# Mutating a minibinder against bleomycin resistance protein

The target was a bacterial bleomycin resistance protein.

Target sequence: MERVVPVLQIDDYQQACDFYVKGLGFSIEFEHRHEPGFPVFLGIRKGDLYFHLSEHGKGHVGTEVYVFVDDIQAWYERCQANGIATETPPEPKPWGNTDMPLKDPFRNLLRFSQTGTHEGQNTPNKDA

Starting binder: GVEILEIKEKNGVINVRLRFRGKKYLLLVHLTPEILAEGRSIEEIIEKHLRIAVAAEESYRQNQ

Here is the predicted structure of the unmutated complex.
Amino acid sequence: MERVVPVLQIDDYQQACDFYVKGLGFSIEFEHRHEPGFPVFLGIRKGDLYFHLSEHGKGHVGTEVYVFVDDIQAWYERCQANGIATETPPEPKPWGNTDMPLKDPFRNLLRFSQTGTHEGQNTPNKDA
Amino acid sequence: GVEILEIKEKNGVINVRLRFRGKKYLLLVHLTPEILAEGRSIEEIIEKHLRIAVAAEESYRQNQ
């Protein structure tokens, strides 16, 4: 099966684990490094969501990704329960999706989105 | 280009020690329920993750 794997830059292994594993519920699939104290490269997974996290970046400015999810309210409730601050609660958008932007500790923006939660204001003709 | 130095499994984690371009590395592969459900052999799981780790190292070497 063909897939795209975003690589998100991170600055600290433990901070990344606190946010992605403990906070968001991802599991580590693999971790790779030269020696203790050297930068790590991680594969993390939660269901169909799969990212690589890399501690090897220099002066990174962060990456923005859309993360399409089945239940954005459940994601928000997990963030609240685990002390993960979201920029907003889930917000309905004019195009019919509900979005929740979430910044990680490393300037990456995870834009969670549940599609089709309501009819959009600019909905195309419904003849398809 | 990859030389496997040691493979050990402990508590559901495969520890792979390897040498690549003269440097030693540790690759930890976690045998999560999701990975096990894929139906691959342990050898296939190790090979997959070795290829990922080597590709990442090659990318970082070019930026140093």

All structures and effects on binding described here were computed, and none has been tested experimentally.

## L27F/Y60F

The L27F/Y60F mutant ranked worse than the starting design. On the binder's third strand, F27 lay against target F30 and H32, as leucine had. On its second helix, F60 still met target F41 and H56 but lacked the hydroxyl that had hydrogen-bonded to S54. That missing bond may explain the loss, although the bulkier F27 could also have contributed.

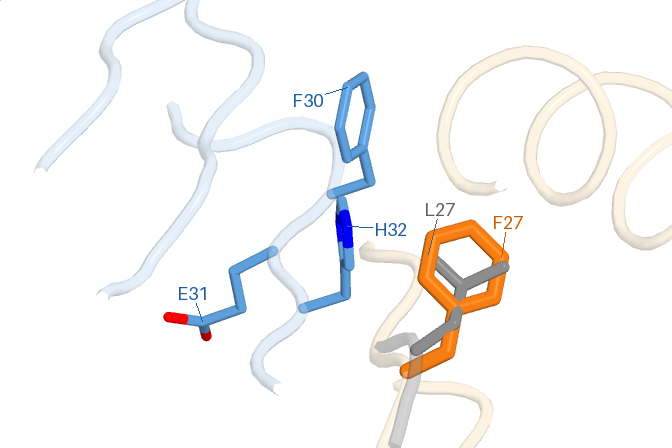
L27F beside target F30, E31 and H32, with the old side chain in gray, the new one in orange and target residues in blue. Dashes in these pictures mark polar contacts in a single prediction; the text counts only contacts that most of the models share.

## L28M/E34D

L28M/E34D left the ranking essentially unchanged. M28, on the third strand, preserved leucine's backbone hydrogen bonding and packing with target E31. D34, on the first helix, rested against target R45 as glutamate had. Both mutations conserved the local chemistry, and the starting design was retained.

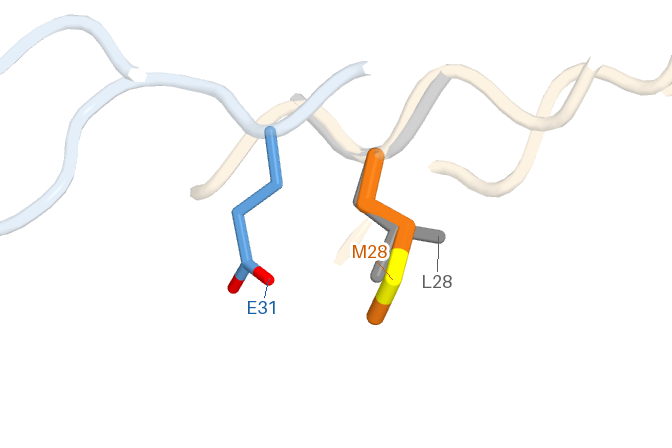
L28M next to target E31.

## H30F/E34D

The H30F/E34D mutant also ranked about level with the start. Binder H30, on the third strand, had touched target I28 and E29 and hydrogen-bonded to E31. Phenylalanine gave up that bond but extended the packing to target F30 and E31, keeping the backbone link to E29. D34 again met target R45. The added packing may have offset the lost polar contact.

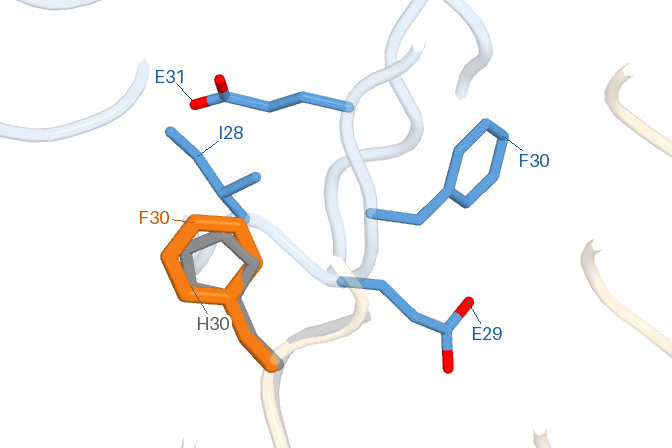
H30F with target I28, E29, F30 and E31.

## L28E/E34D

L28E/E34D produced a predicted gain and became the best design so far. Binder E28 kept its backbone pairing with target E31, despite bringing like charges together. D34 now formed a salt bridge with target R45, though it also lay near the acidic E29. Elsewhere, binder L26 reached target E35 and P36, and H49 hydrogen-bonded to target H32, while some neighboring contacts disappeared. Since neither earlier mutant containing D34 had improved, the gain probably required E28, alone or in combination with it.

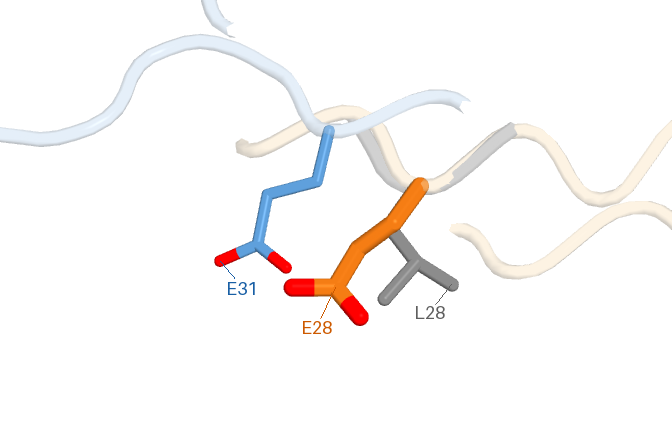
L28E beside target E31.

## I35N

A large predicted loss followed from I35N. Binder I35, on the first helix, had rested against target E29, whereas asparagine hardly reached it, and binder H49 lost its contacts with target H32. Isoleucine can cover the nonpolar stem of a glutamate and may also have helped to seat the helix. A polar amide would serve poorly in either role.

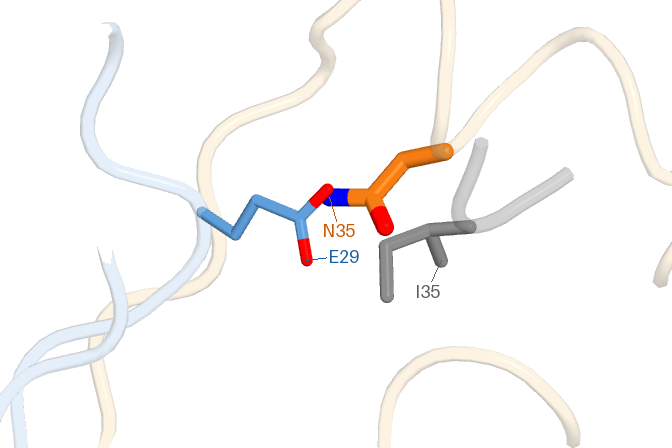
I35N near target E29.

## L27D/E28M

L27D/E28M brought no appreciable change in rank and was not carried forward. Binder D27 added a hydrogen bond to its contact with target H32. M28 kept the backbone pairing with target E31 and removed the like-charge encounter. Meanwhile, the salt bridge between binder D34 and target R45 disappeared, so favorable and unfavorable changes may have canceled.

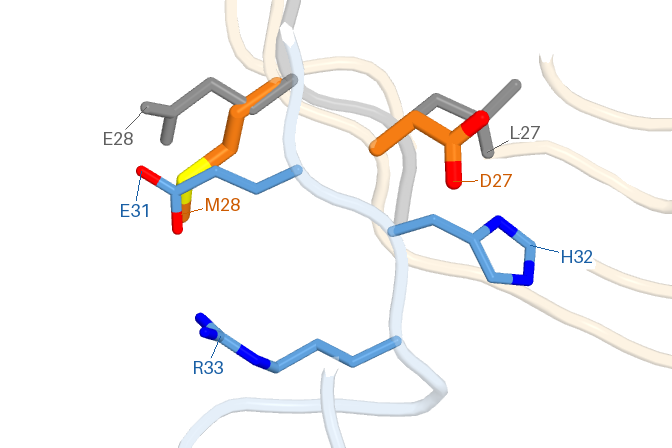
L27D and E28M with target E31, H32 and R33.

## Y25N

The Y25N mutant ranked far worse than the best design so far. The ring of Y25, on the binder's third strand, had lain against target H34. Asparagine instead hydrogen-bonded to target H32 and, through its backbone, to H34. Binder K24 lost its own backbone bond to H34, and D34 lost its packing against target R45. The new hydrogen bonds apparently could not replace the broad aromatic surface.

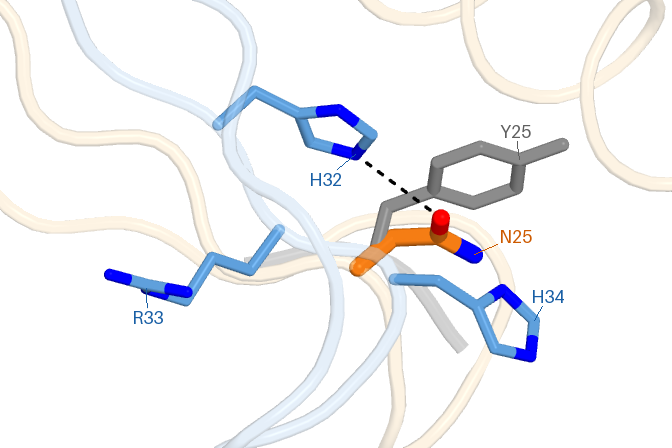
Y25N alongside target H32, R33 and H34.

## K23Q/A56Y

K23Q/A56Y ranked better and was adopted as the best design so far. Q23, on the third strand, touched target H34 as lysine had. On the second helix, A56 had reached only target F41, but tyrosine spanned H32, F41 and S54 and hydrogen-bonded to S54. The binder also shifted on the target, restoring contacts of its Y25, L27 and H30. Y56 was the likelier source of the gain, because its ring and hydroxyl suited this mixed aromatic and polar patch, but neither mutation was tested alone.

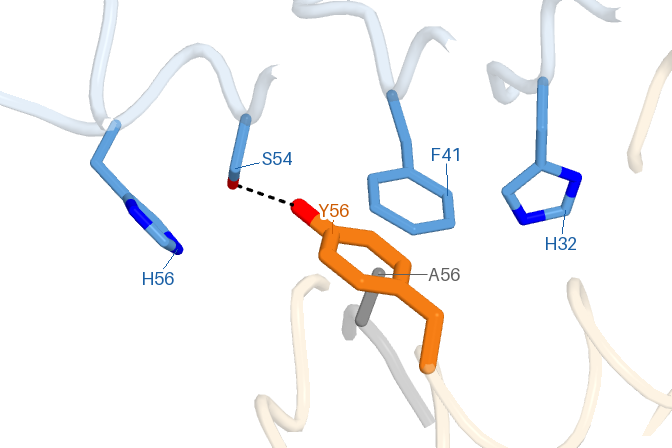
A56Y among target H32, F41, S54 and H56.

## H49Y/Y56A

The combination H49Y/Y56A gave a predicted loss. Y49, on the second helix, kept histidine's contact with target F30 and added packing and a hydrogen bond with E29. A56, however, retained only target F41, giving up H32 and S54. Any benefit at position 49 seemed too small to make up for removing the ring at 56.

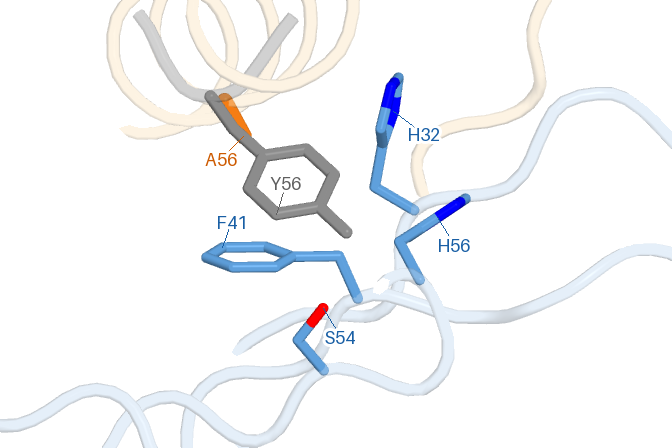
Y56A with target H32, F41, S54 and H56.

## D34Y/E57I

With D34Y/E57I, the design ranked worse. Y34 still lay against target R45 but could not form a salt bridge, and the bridge from binder E38 to the same arginine also vanished. On the second helix, E57 had hydrogen-bonded to target H32, which isoleucine only grazed. Each mutation removed a carboxylate from a suitable partner, and either could have caused the loss.

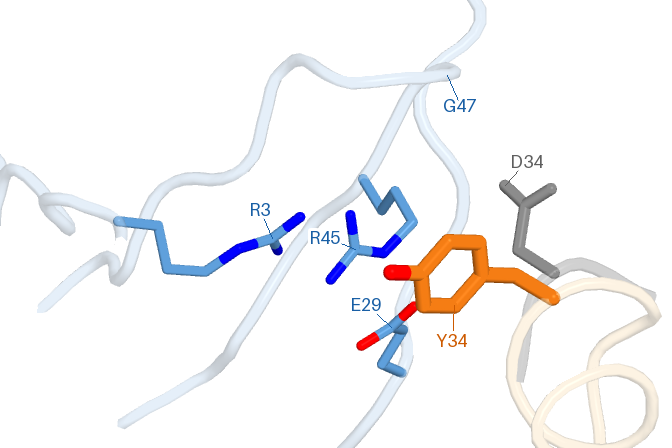
D34Y near target R3, E29, R45 and G47.

## L18F

The single mutation L18F yielded a predicted gain, making this mutant the best design so far. Binder L18, on the second strand, had made no persistent contact with the target, but phenylalanine reached target H32. Binder E57 also settled against H32, H30 gained packing with target E31, and E28 formed a salt bridge with target R33. The larger ring probably filled space beside H32 and improved the fit of the surrounding residues.

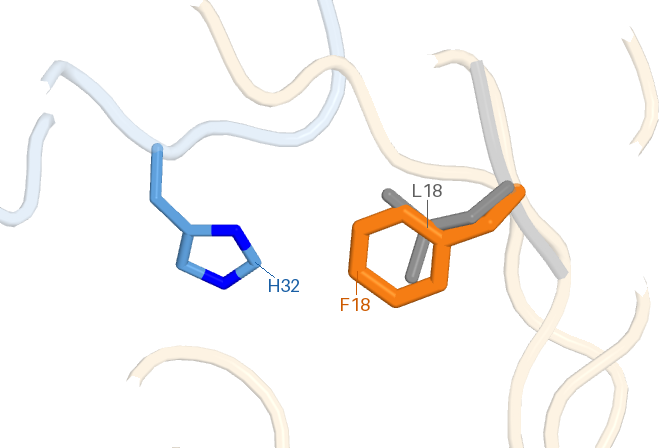
L18F next to target H32.

## H30F/Y56A

H30F/Y56A ranked worse than the best design so far. Binder F30 again gained contact with target F30 at the cost of the hydrogen bond to E31. A56 surrendered tyrosine's packing with target H32, S54 and H56, including hydrogen bonds to the latter two. Binder Y60 also left target V7 and Q9. Because H30F had been tolerated in an earlier pairing, and both mutants containing Y56A fell in rank, the missing tyrosine was the more plausible cause.

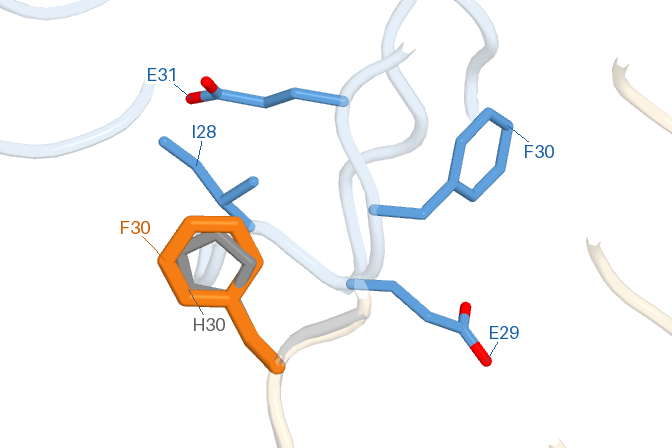
H30F against target I28, E29, F30 and E31.

## E28H/H30M

A predicted loss accompanied E28H/H30M. Binder H28 escaped the like charge of target E31 but lost the salt bridge to R33. M30 extended its packing to target F30 but lacked histidine's hydrogen bond to E31. Backbone pairing survived at both positions, which suggested that the side chains mattered, although their separate effects remained unresolved.

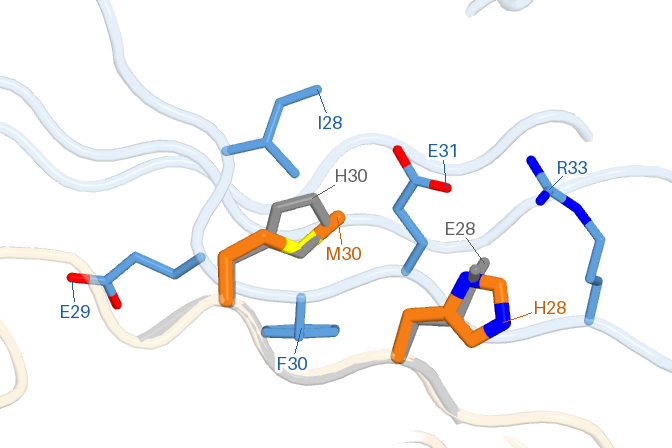
E28H and H30M with target I28, E29, F30, E31 and R33.

## L27P/E57N

The L27P/E57N mutant ranked far worse. Its position on the target could not be modeled reliably, so no new contacts could be assigned. Binder L27 had covered target F30 and H32, and E57 had hydrogen-bonded to H32. Proline lacks a backbone NH and fits poorly within a strand, so it may have distorted the segment that paired with the target. A contribution from N57 could not be excluded.

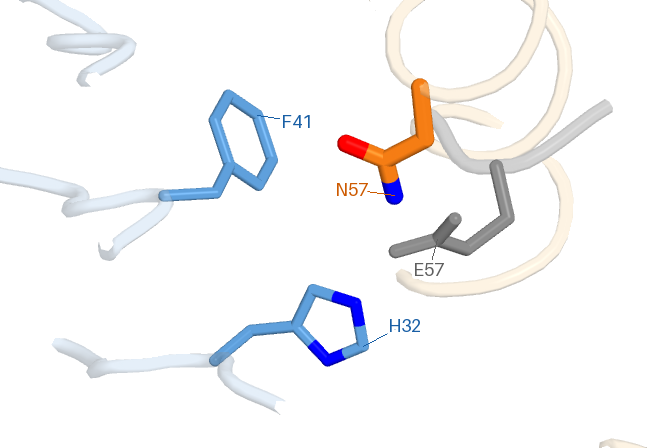
E57N near target H32 and F41, with the mutant superimposed on the earlier design's pose.

## F18L/E57D

F18L/E57D resulted in a large predicted loss. Restoring leucine at binder position 18 removed the ring's contact with target H32, while D57 still touched and hydrogen-bonded to that histidine. Binder L27 lost H32, E28 lost its salt bridge to target R33, and H30 lost its hydrogen bond to target E31. Undoing L18F probably explained part of the drop. The shorter acid may have added to it, though its own contacts did not show how.

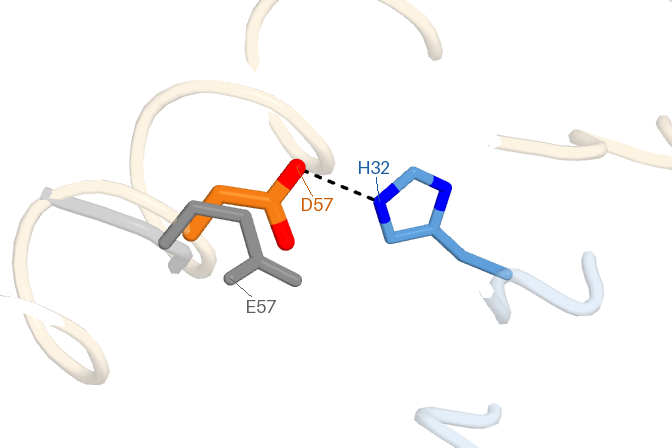
E57D beside target H32.

## E28R

Reversing a charge with E28R made little difference to the ranking, and E28 was retained. Binder E28 had bridged to target R33 while lying near E31. Arginine instead formed a salt bridge with E31 and preserved the backbone pairing. With both an acid and a base nearby on the target, either charge could apparently find a partner.

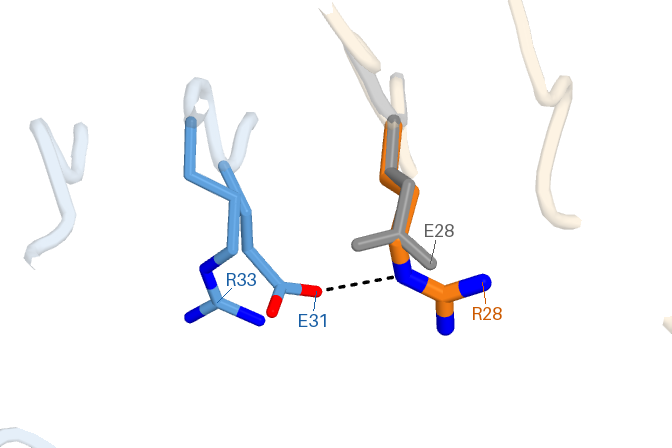
E28R with target E31 and R33.

## T32Y/R61Y

The T32Y/R61Y mutant ranked worse. Binder T32, in a loop, had only brushed target S27, I28 and E29. Tyrosine lay against S27, I28 and R45 and hydrogen-bonded to the I28 backbone, but binder D34 lost its packing with R45. On the second helix, replacing R61 with tyrosine gave up contact with target H56 for a faint touch on H34. The new loop contacts may have come at the expense of existing ones, and neither mutation could be blamed alone.

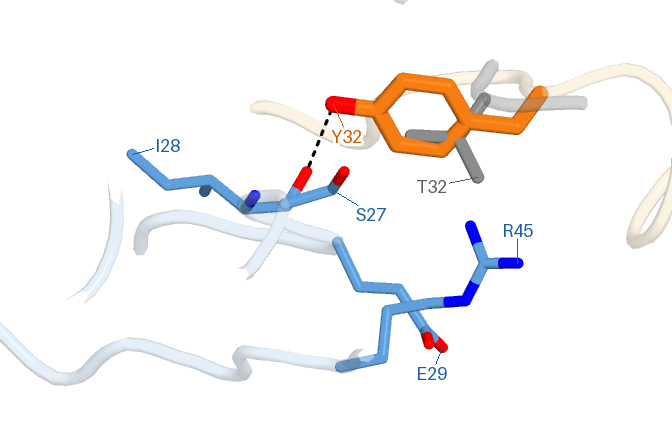
T32Y among target S27, I28, E29 and R45.

## The resulting design

The best design overall carried L18F/K23Q/L28E/E34D/A56Y. It ranked far better than the start, and its interface was predicted with confidence.

Final binder: GVEILEIKEKNGVINVRFRFRGQKYLLEVHLTPDILAEGRSIEEIIEKHLRIAVAYEESYRQNQ

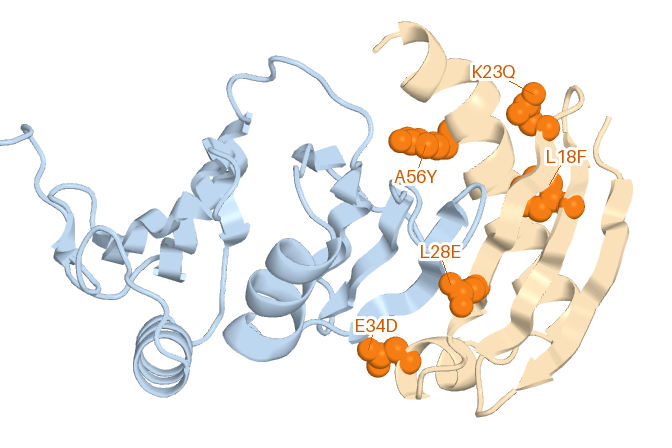
The final complex, with the target in pale blue, the binder in pale orange and side chains that differ from the start as orange spheres.

## What the predictions favored

The predictions favored a binder strand running along the target from E29 to H34, held by backbone hydrogen bonds from binder positions 24, 26, 28 and 30. Around target H32, they favored aromatic side chains: phenylalanine at binder position 18, tyrosine at 25, which also covered H34, and probably tyrosine at 56, which reached F41, S54 and H56. Binder L27, H49 and I52 covered target F30, and the nonpolar I35 rested against E29.

Polar groups appeared useful where they had specific partners. Acids at binder positions 34 and 38 paired with target R45, E57 bonded to target H32, and Y60 to target Q9. Position 28 accepted either glutamate or arginine.

The clearest changes to avoid were replacing Y25 or I35 with a small polar residue such as asparagine. Paired mutations also argued against proline in the pairing strand, shrinking F18 or Y56, and disturbing D34 or E57. Extra hydrogen bonds or packing did not reliably improve predicted binding when established contacts were lost in exchange.